The target is a rubrerythrin diiron-binding domain-containing protein from a Spirochaetota bacterium.

Target sequence: MSKPFRKILVKLILEKAIMFEENSYRFYESALSMTASGDAADLLNKLLAAELRHRLKLEEIQNTGELETKTAYISGRDKPDQDEELDMISRGWPVLNPRSSREEILEVALAREKSACSFYNNLYEKSRIKIAEELFGMLAREESEHVIWISEVINGITR

Starting nanobody, numbered sequentially along the chain: QVQLQESGGGLVQAGGSLRLSCAVSGINLSKMNMYWYRQAPGKQRELVAIINFKQPPRYADSAKGRFTISRDNTKNTVYLQMDNLKPEDTAVYYCNADNNGDDYWGQGTQVTVSS

Modelled complex:
């Protein structure tokens, strides 16, 4: 007999994803305001634009209503994996201030994008609805590209 | 308790190949985003490759075309096949995993490429 799955309303997952993208946008907006022109500023502009595109795509799908009434199933293990993943969206990240160094800003950015990768990858792994699978797979893929972008700037490999 | 154990490093002549392994215990590999990093003497740690669930691998420019990351979920193991090695590939190679902000590192394995 298979283990029972806990139901989650996909609407709630989508709302949390939109909140995550808004928080990331605000992080990059703040980081950019503290960063002199150069490779780090160029990177932060790209990331800011990418997070806006992610939010707009999520909002577009939310507005169609295609996912809002759907129910997704997740593992019925001792802990609900989905709740832990949603809690990671709200995780307290280090707070930047005007004295934050370029290195501090980039390392927090890297940690946030690695976490975003994990979040969307786990949603992708657990998706049982084609449109959700395609959406979260795409977002996971794009967040992994952001990890590459940030890593290259940290190591001075930008073009 | 999550543990990552690298192996397969060693001394190799330029142009040669090595295959690194990262055995993962304490958690299912499918829940982890898996990374290979390297750190040469006097340099910052550098990302080499990324592998996530059901997605194409990603590579840093220094690795593209020469290195291949792969995974075997039945062995809970991630691999880095390194071909056409160059002296500048000399570094300690680290396996790294991330699960929703929980960040895990192996102890590293030394790769030395002689000219």
């Amino acid at each position: 007999m298979s283990k029972p799955f806990r139901k989650i309303l996909v609407k709630l997952i989508l709302e949390k994803a939109i909140m995550f993208e808004e928080n990331s946008y605000r992080f990059y907006e703040s980081a950019l305001s503290m960063t002199a022109s150069g490779d780090a500023a160029d990177l932060l502009n790209k990331l800011l634009a990418a997070e806006l595109r992610h939010r707009l795509k999520l909002e577009e799908i939310q507005n169609t209503g295609e996912l809002e009434t759907k129910t997704a199933y997740i593992s019925g293990r001792d802990k609900p994996d989905q709740d832990e993943e949603l809690d990671m969206i709200s995780r307290g990240w280090p707070v930047l201030n005007p004295r934050s160094s370029r290195e501090e800003i980039l390392e927090v950015a890297l940690a946030r994008e690695k976490s975003a990768c994990s979040f969307y990858n786990n949603l992708y792994e657990k998706s049982r609805i084609k449109i959700a699978e395609e959406l979260f797979g795409m977002l996971a893929r794009e967040e992994s590209e952001h990890v590459i972008w940030i890593s290259e700037v940290i190591n001075g490999i930008t073009r | 308790q999550v543990q990552l154990q690298e192996s397969g490093g060693g001394l190799v002549q330029a142009g040669g190949s090595l295959r690194l392994s990262c055995a993962v215990s304490g958690i299912n590999l499918s829940k982890m985003n898996m990374y290979w990093y390297r750190q040469a003497p006097g340099k910052q740690r550098e990302l080499v490759a990324i592998i996530n669930f059901k997605q194409p691998p990603r590579y840093a420019d220094s690795a593209k075309g020469r290195f291949t990351i792969s995974r075997d979920n039945t062995k809970n193991t991630v691999y880095l096949q390194m071909d056409n090695l160059k002296p500048e590939d000399t570094a300690v190679y680290y396996c790294n995993a991330d699960n929703n902000g929980d960040d895990y590192w192996g102890q590293g394995t030394q790769v030395t490429v002689s000219s």

Every structure and binding change here is a computer prediction rather than a measurement.

Problem: In the binder, N33 (CDR1) hydrogen-bonds to target S118, while N100 (CDR3) touches target M88 and bonds to R91, S118 and N122. What predicted verdict would you give N33->D + N100->D?

Solution: Strongly unfavourable. The model cannot place the variant reliably, so the starting design remains the reference, the best so far. Two new negative charges may suit this polar patch poorly, though neither can be blamed individually.

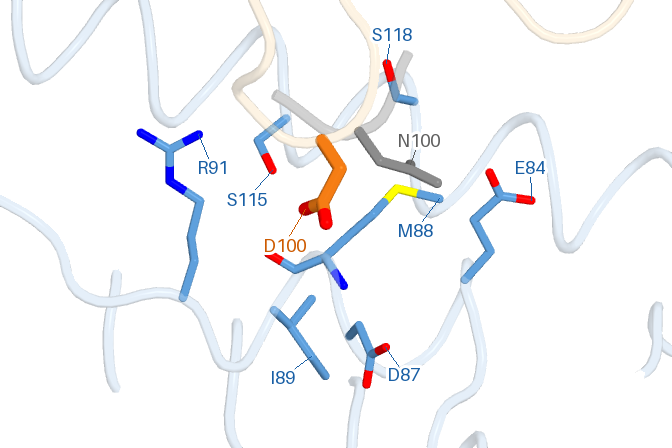
N100->D near target M88, R91 and S118, with the old side chain gray, the new one orange and target residues blue. Dashes in these pictures mark polar contacts in a single prediction; the text goes by what most predictions agree on, which may be fewer bonds.

Problem: Binder N100 uses its backbone to reach target R91 and S118, and also contacts M88 and N122. Is N100->G expected to enhance or reduce affinity?

Solution: It is expected to reduce it sharply, and no dependable complex emerges. Glycine keeps the backbone groups, but probably sacrifices side-chain contacts and loosens the loop.

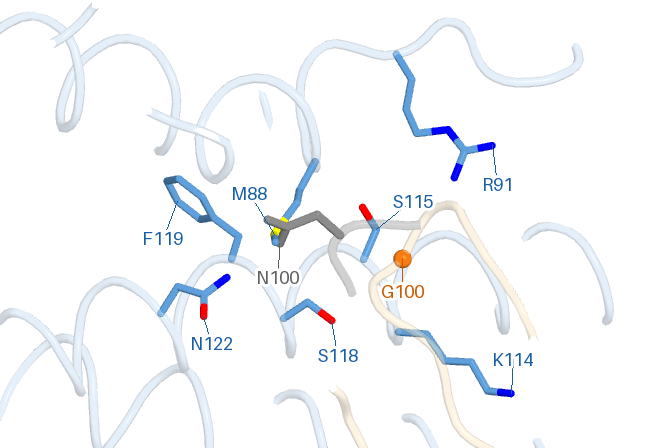
N100->G near target M88, R91, S118 and N122.

Problem: Binder Y35, in CDR1, rests against target K114. What does Y35->L do to predicted affinity?

Solution: It lowers it greatly, leaving the binding position uncertain. A flat aromatic ring likely cradles the long lysine side chain better than leucine can.

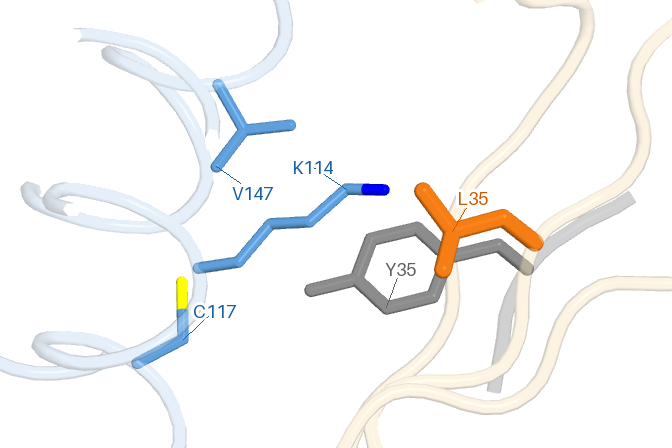
Y35->L near target K114, C117 and V147.

Problem: Binder R58, in CDR2, touches target I148 and forms a salt bridge with E145, but lies close to positively charged R141. Would the R58->N variant be predicted to bind less well than the reference?

Solution: No, it is predicted to bind better, and it becomes the reference. N58 keeps the I148 contact and hydrogen-bonds to target S144 and E145, while binder Y37 gains a bond to target K114. Relief from repulsion by R141 may outweigh the lost salt bridge.

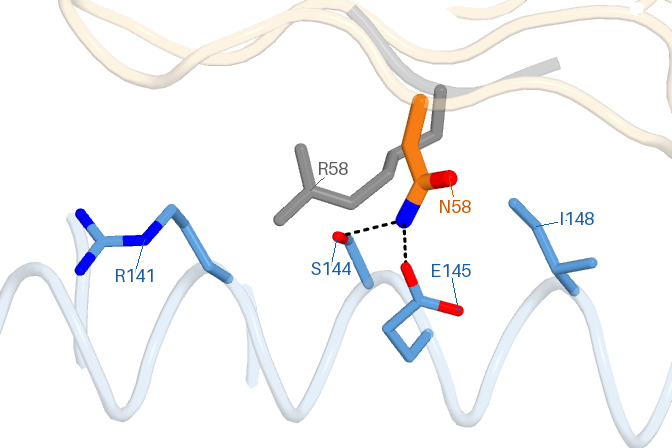
R58->N near target R141, S144, E145 and I148.

Problem: Binder M32, in CDR1, makes no lasting contact with the target. How would you rate M32->Y for predicted binding?

Solution: Unfavourable; predicted binding goes down. Y32 makes no lasting contact either, yet binder Q55 loses its hold on target R141. The effect is presumably indirect, perhaps through loop shape.

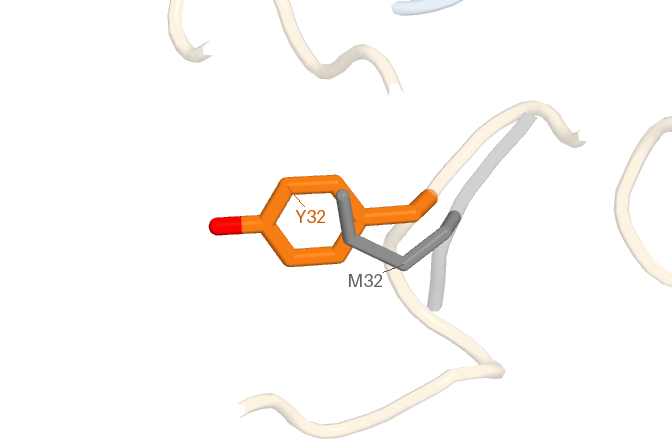
M32->Y, with no target residue near enough to draw.

Problem: Binder I50, in CDR2, sits against target S144, V147 and I148, and the backbone of G101, in CDR3, bonds to target R91. Should we expect I50->S + G101->N to enhance or reduce affinity?

Solution: Expect a large reduction, with no convincing placement on the target. Serine may leave a hydrophobic patch uncovered, or asparagine may strain a turn that suits glycine. The pair cannot separate these explanations.

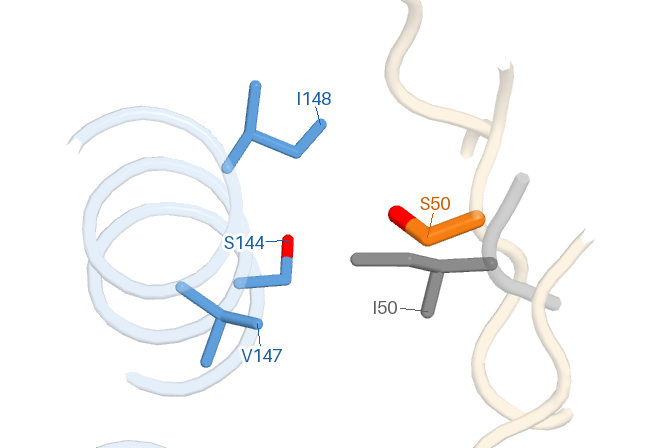
I50->S near target S144, V147 and I148.

Problem: In CDR2, binder K54 touches target Y124, and N58 contacts target S144, E145 and I148. D102, in CDR3, just grazes target R91. What does K54->Q + N58->Y + D102->G do to modelled affinity?

Solution: It raises it greatly, and all three substitutions enter the reference. Q54 stays against target Y124, Y58 lies on I148 and hydrogen-bonds to E152, and G102 has no stable contact. Binder K31 also gains a salt bridge to target E125. Tyrosine plausibly suits a hydrophobic spot with a polar rim, but the credit belongs to the trio.

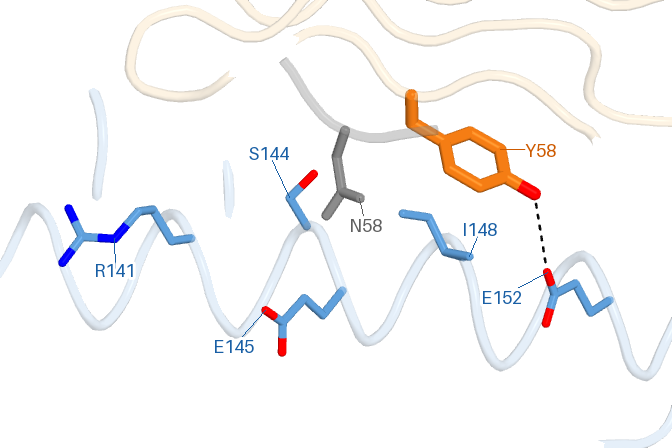
N58->Y near target S144, E145, I148 and E152.

Problem: Binder N33 now hydrogen-bonds to target N121, and Q54 leans on target Y124. Would N33->D + Q54->S be predicted to bind less well than the reference?

Solution: Yes, far less well, and the model finds no reliable arrangement. Both variants containing D33 have fared badly, which suggests a neutral amide is preferable there, but each carries a second substitution.

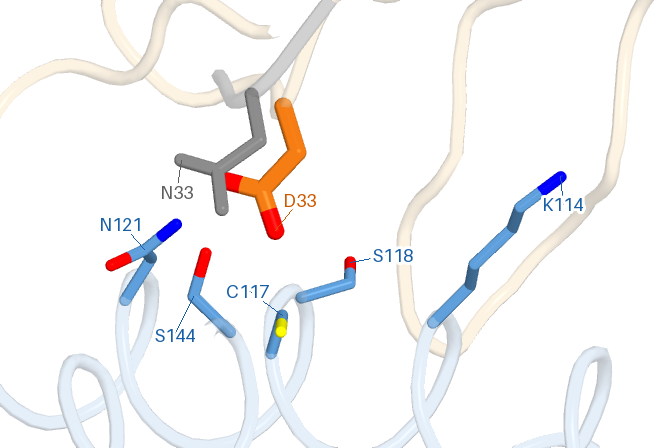
N33->D, overlaid on the earlier design's pose, near target S118 and N121.

Problem: Binder F53, in CDR2, lies across target N121, Y124 and E125. What is your predicted verdict on F53->S?

Solution: Strongly unfavourable. S53 hydrogen-bonds to target N121 and E125, but the Y124 contact disappears, as does binder K31's salt bridge to E125. In this reference, small polar contacts apparently cannot replace the ring's broad coverage.

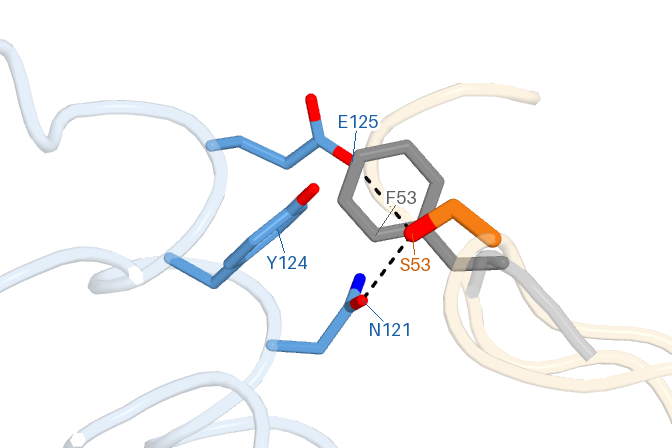
F53->S near target N121, Y124 and E125.

Problem: In CDR2, binder Q54 touches target Y124 and Q55 rests on target R141. Is Q54->N + Q55->G expected to be affinity-enhancing or affinity-reducing?

Solution: Expected to be strongly reducing. N54 still reaches Y124, but G55 only brushes R141, and binder K31 loses its salt bridge to target E125. Shortening both neighbours may leave this loop with too little support.

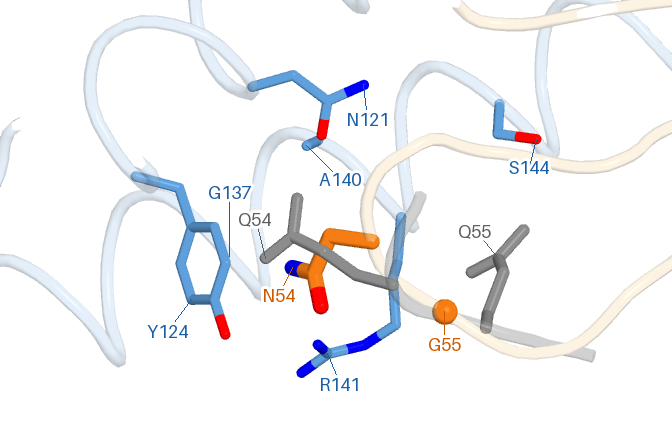
Q54->N + Q55->G near target Y124, G137 and R141.

Problem: Binder Y58 covers target I148 and hydrogen-bonds to target E152. What does Y58->F do to predicted affinity?

Solution: It lowers it steeply, and the complex is no longer modelled with confidence. Only the hydroxyl is removed, so a polar tip seems valuable here, though not necessarily because of that particular bond.

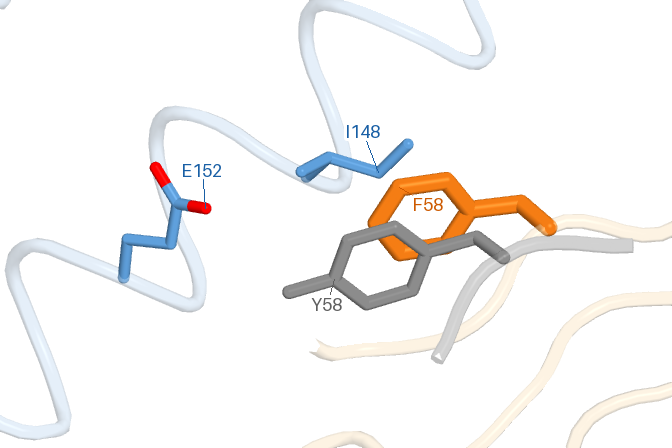
Y58->F near target I148 and E152.

Problem: Binder Q54 sits against target Y124. Would Q54->N alone be predicted to bind less well than the reference?

Solution: No, about as well, and the reference keeps Q54. The shorter amide preserves the Y124 contact. The earlier drop with Q54->N + Q55->G therefore points to the glycine or to the combination.

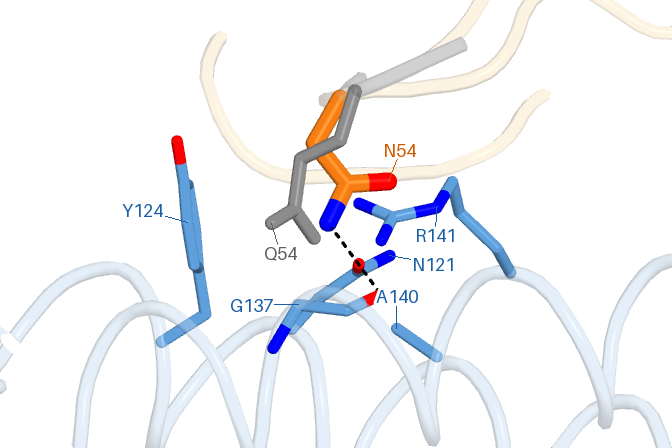
Q54->N near target N121, Y124 and R141.

Problem: Binder F53 spans target N121, Y124 and E125, Y58 contacts target I148 and E152, and G101 skims target M88 and S115. What predicted verdict would you give F53->T + Y58->W + G101->D?

Solution: Strongly unfavourable, with no trustworthy binding position. Losing one ring, enlarging another and adding charge to CDR3 could each contribute.

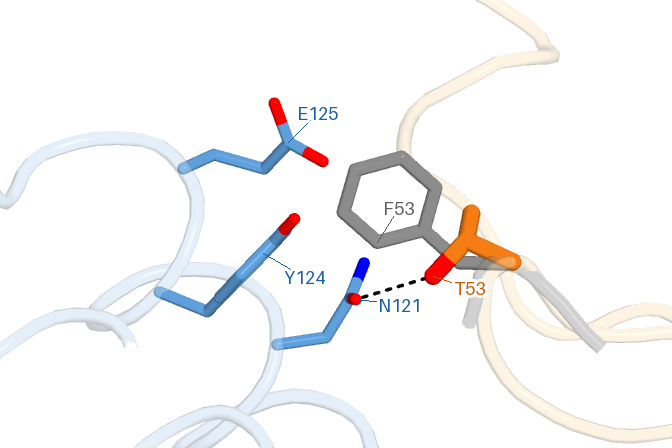
F53->T near target N121, Y124 and E125.

Problem: In CDR2, binder N52 hydrogen-bonds to target S144, and Q55 lies against target R141. Is N52->R + Q55->G expected to enhance or reduce affinity?

Solution: It is expected to enhance it, and both substitutions join the reference. R52 keeps the S144 bond, presses against that residue and adds a salt bridge to target E145, while G55 has no lasting contact. The charge pair is a plausible source of the gain, although R52 is not tested alone. Binder Y58 loses its bond to target E152, so that bond appears dispensable here.

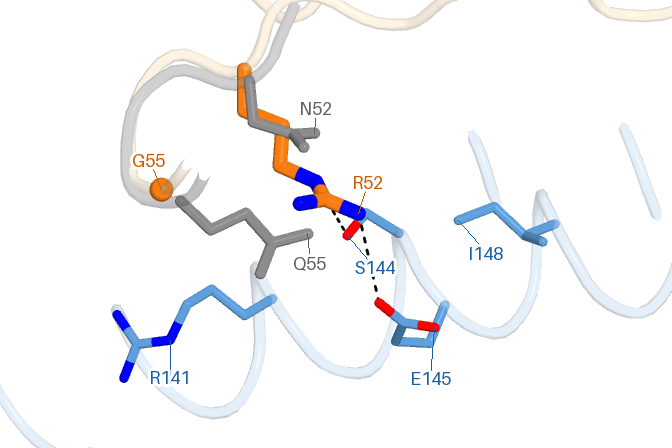
N52->R + Q55->G near target R141, S144 and E145.

Problem: With R52 and G55 in place, binder F53 still covers target N121, Y124 and E125. What does F53->S do to predicted affinity now?

Solution: Nothing meaningful; predicted affinity holds steady and F53 stays. S53 hardly reaches target N121, but binder Q54 picks up target G137, A140 and R141. Those contacts and the R52 salt bridge may compensate for the ring, so the cost of a substitution depends on its neighbours.

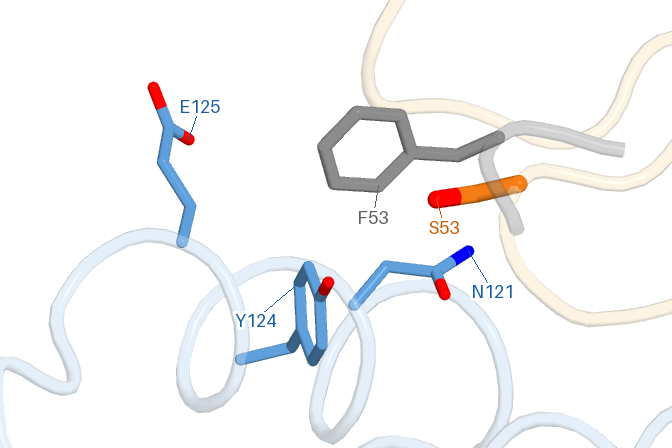
F53->S near target N121, Y124 and E125.

Problem: Binder Y35 lies along target K114, and R52 engages target S144 and E145. Would Y35->M + R52->N be predicted to bind less well than the reference?

Solution: Yes, far less well, with no settled placement. The variant gives up both a salt bridge and the ring whose replacement by leucine was already costly, and either loss could be responsible.

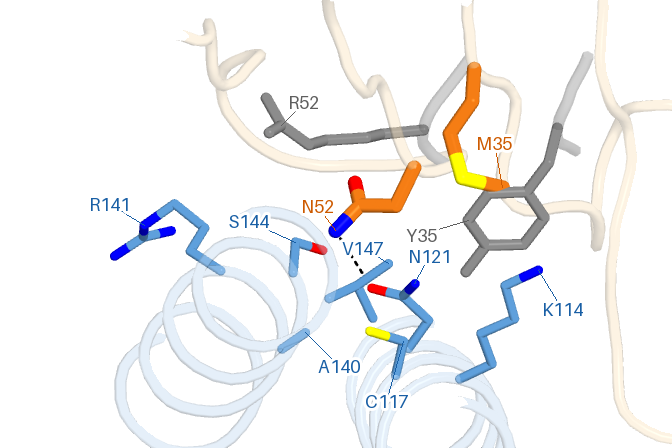
Y35->M + R52->N near target K114, R141 and S144.

Problem: Binder Y58 touches target I148. In CDR3, N96 hydrogen-bonds to target K114, while D98 sits against K114 and bonds to S115 and S118. How would you rate Y58->F + N96->G + D98->L for predicted binding?

Solution: Strongly unfavourable, and the model cannot dock it convincingly. Stripping polar groups from around a lysine and two serines is a likely cause, but Y58->F was also damaging by itself in an earlier reference.

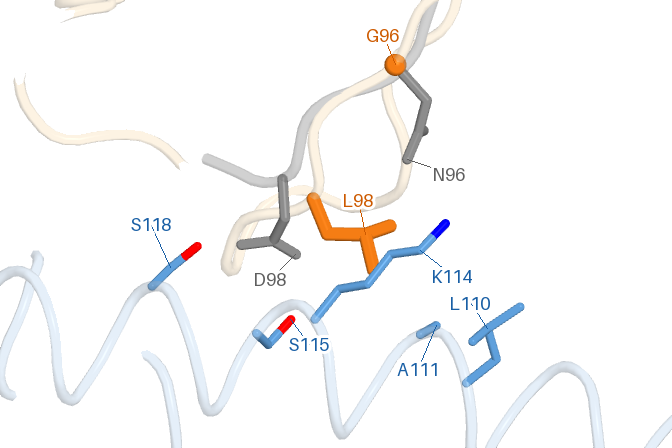
N96->G + D98->L, overlaid on the earlier design's pose, near target K114, S115 and S118.

The best design overall carries N52->R + K54->Q + Q55->G + R58->Y + D102->G relative to the start. It is predicted to bind far better, and its interface is modelled with confidence.

Final sequence: QVQLQESGGGLVQAGGSLRLSCAVSGINLSKMNMYWYRQAPGKQRELVAIIRFQGPPYYADSAKGRFTISRDNTKNTVYLQMDNLKPEDTAVYYCNADNNGGDYWGQGTQVTVSS

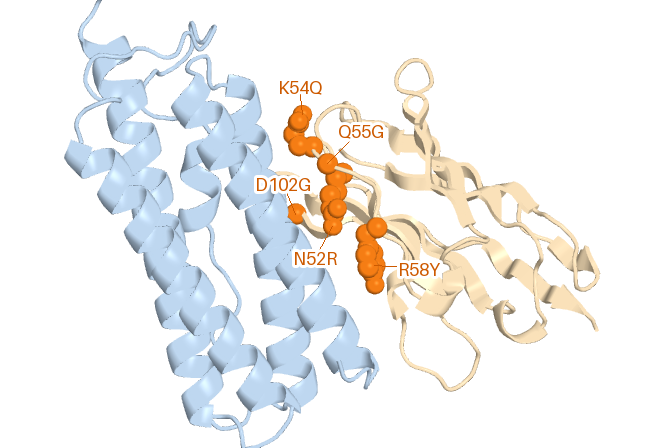
The final complex, with the target pale blue, the binder pale orange and side chains that differ from the start as orange spheres.

The predictions favor a binder that surrounds target K114 with aromatic and polar side chains, here Y35, Y37, N96 and D98, with D98 also bonding to target S115 and S118. On the neighbouring helix, they favor covering target I148 with I50 and Y58, and reaching target S144 and E145 with a long, positive side chain at binder position 52. Target N121, Y124 and E125 are met by the amides N33 and Q54, the ring of F53 and the charge of K31. Binder position 54 also accepts asparagine, while 53 tolerates serine only in the design with R52 and G55.

The clearest things to avoid, on these predictions, are leucine at binder position 35, glycine at 100, phenylalanine or the original arginine at 58, and tyrosine at 32, even though that position makes no lasting target contact. Aspartate at 33, serine at 50 and replacements for G101, N96 or D98 also look risky, but they appear only alongside other substitutions.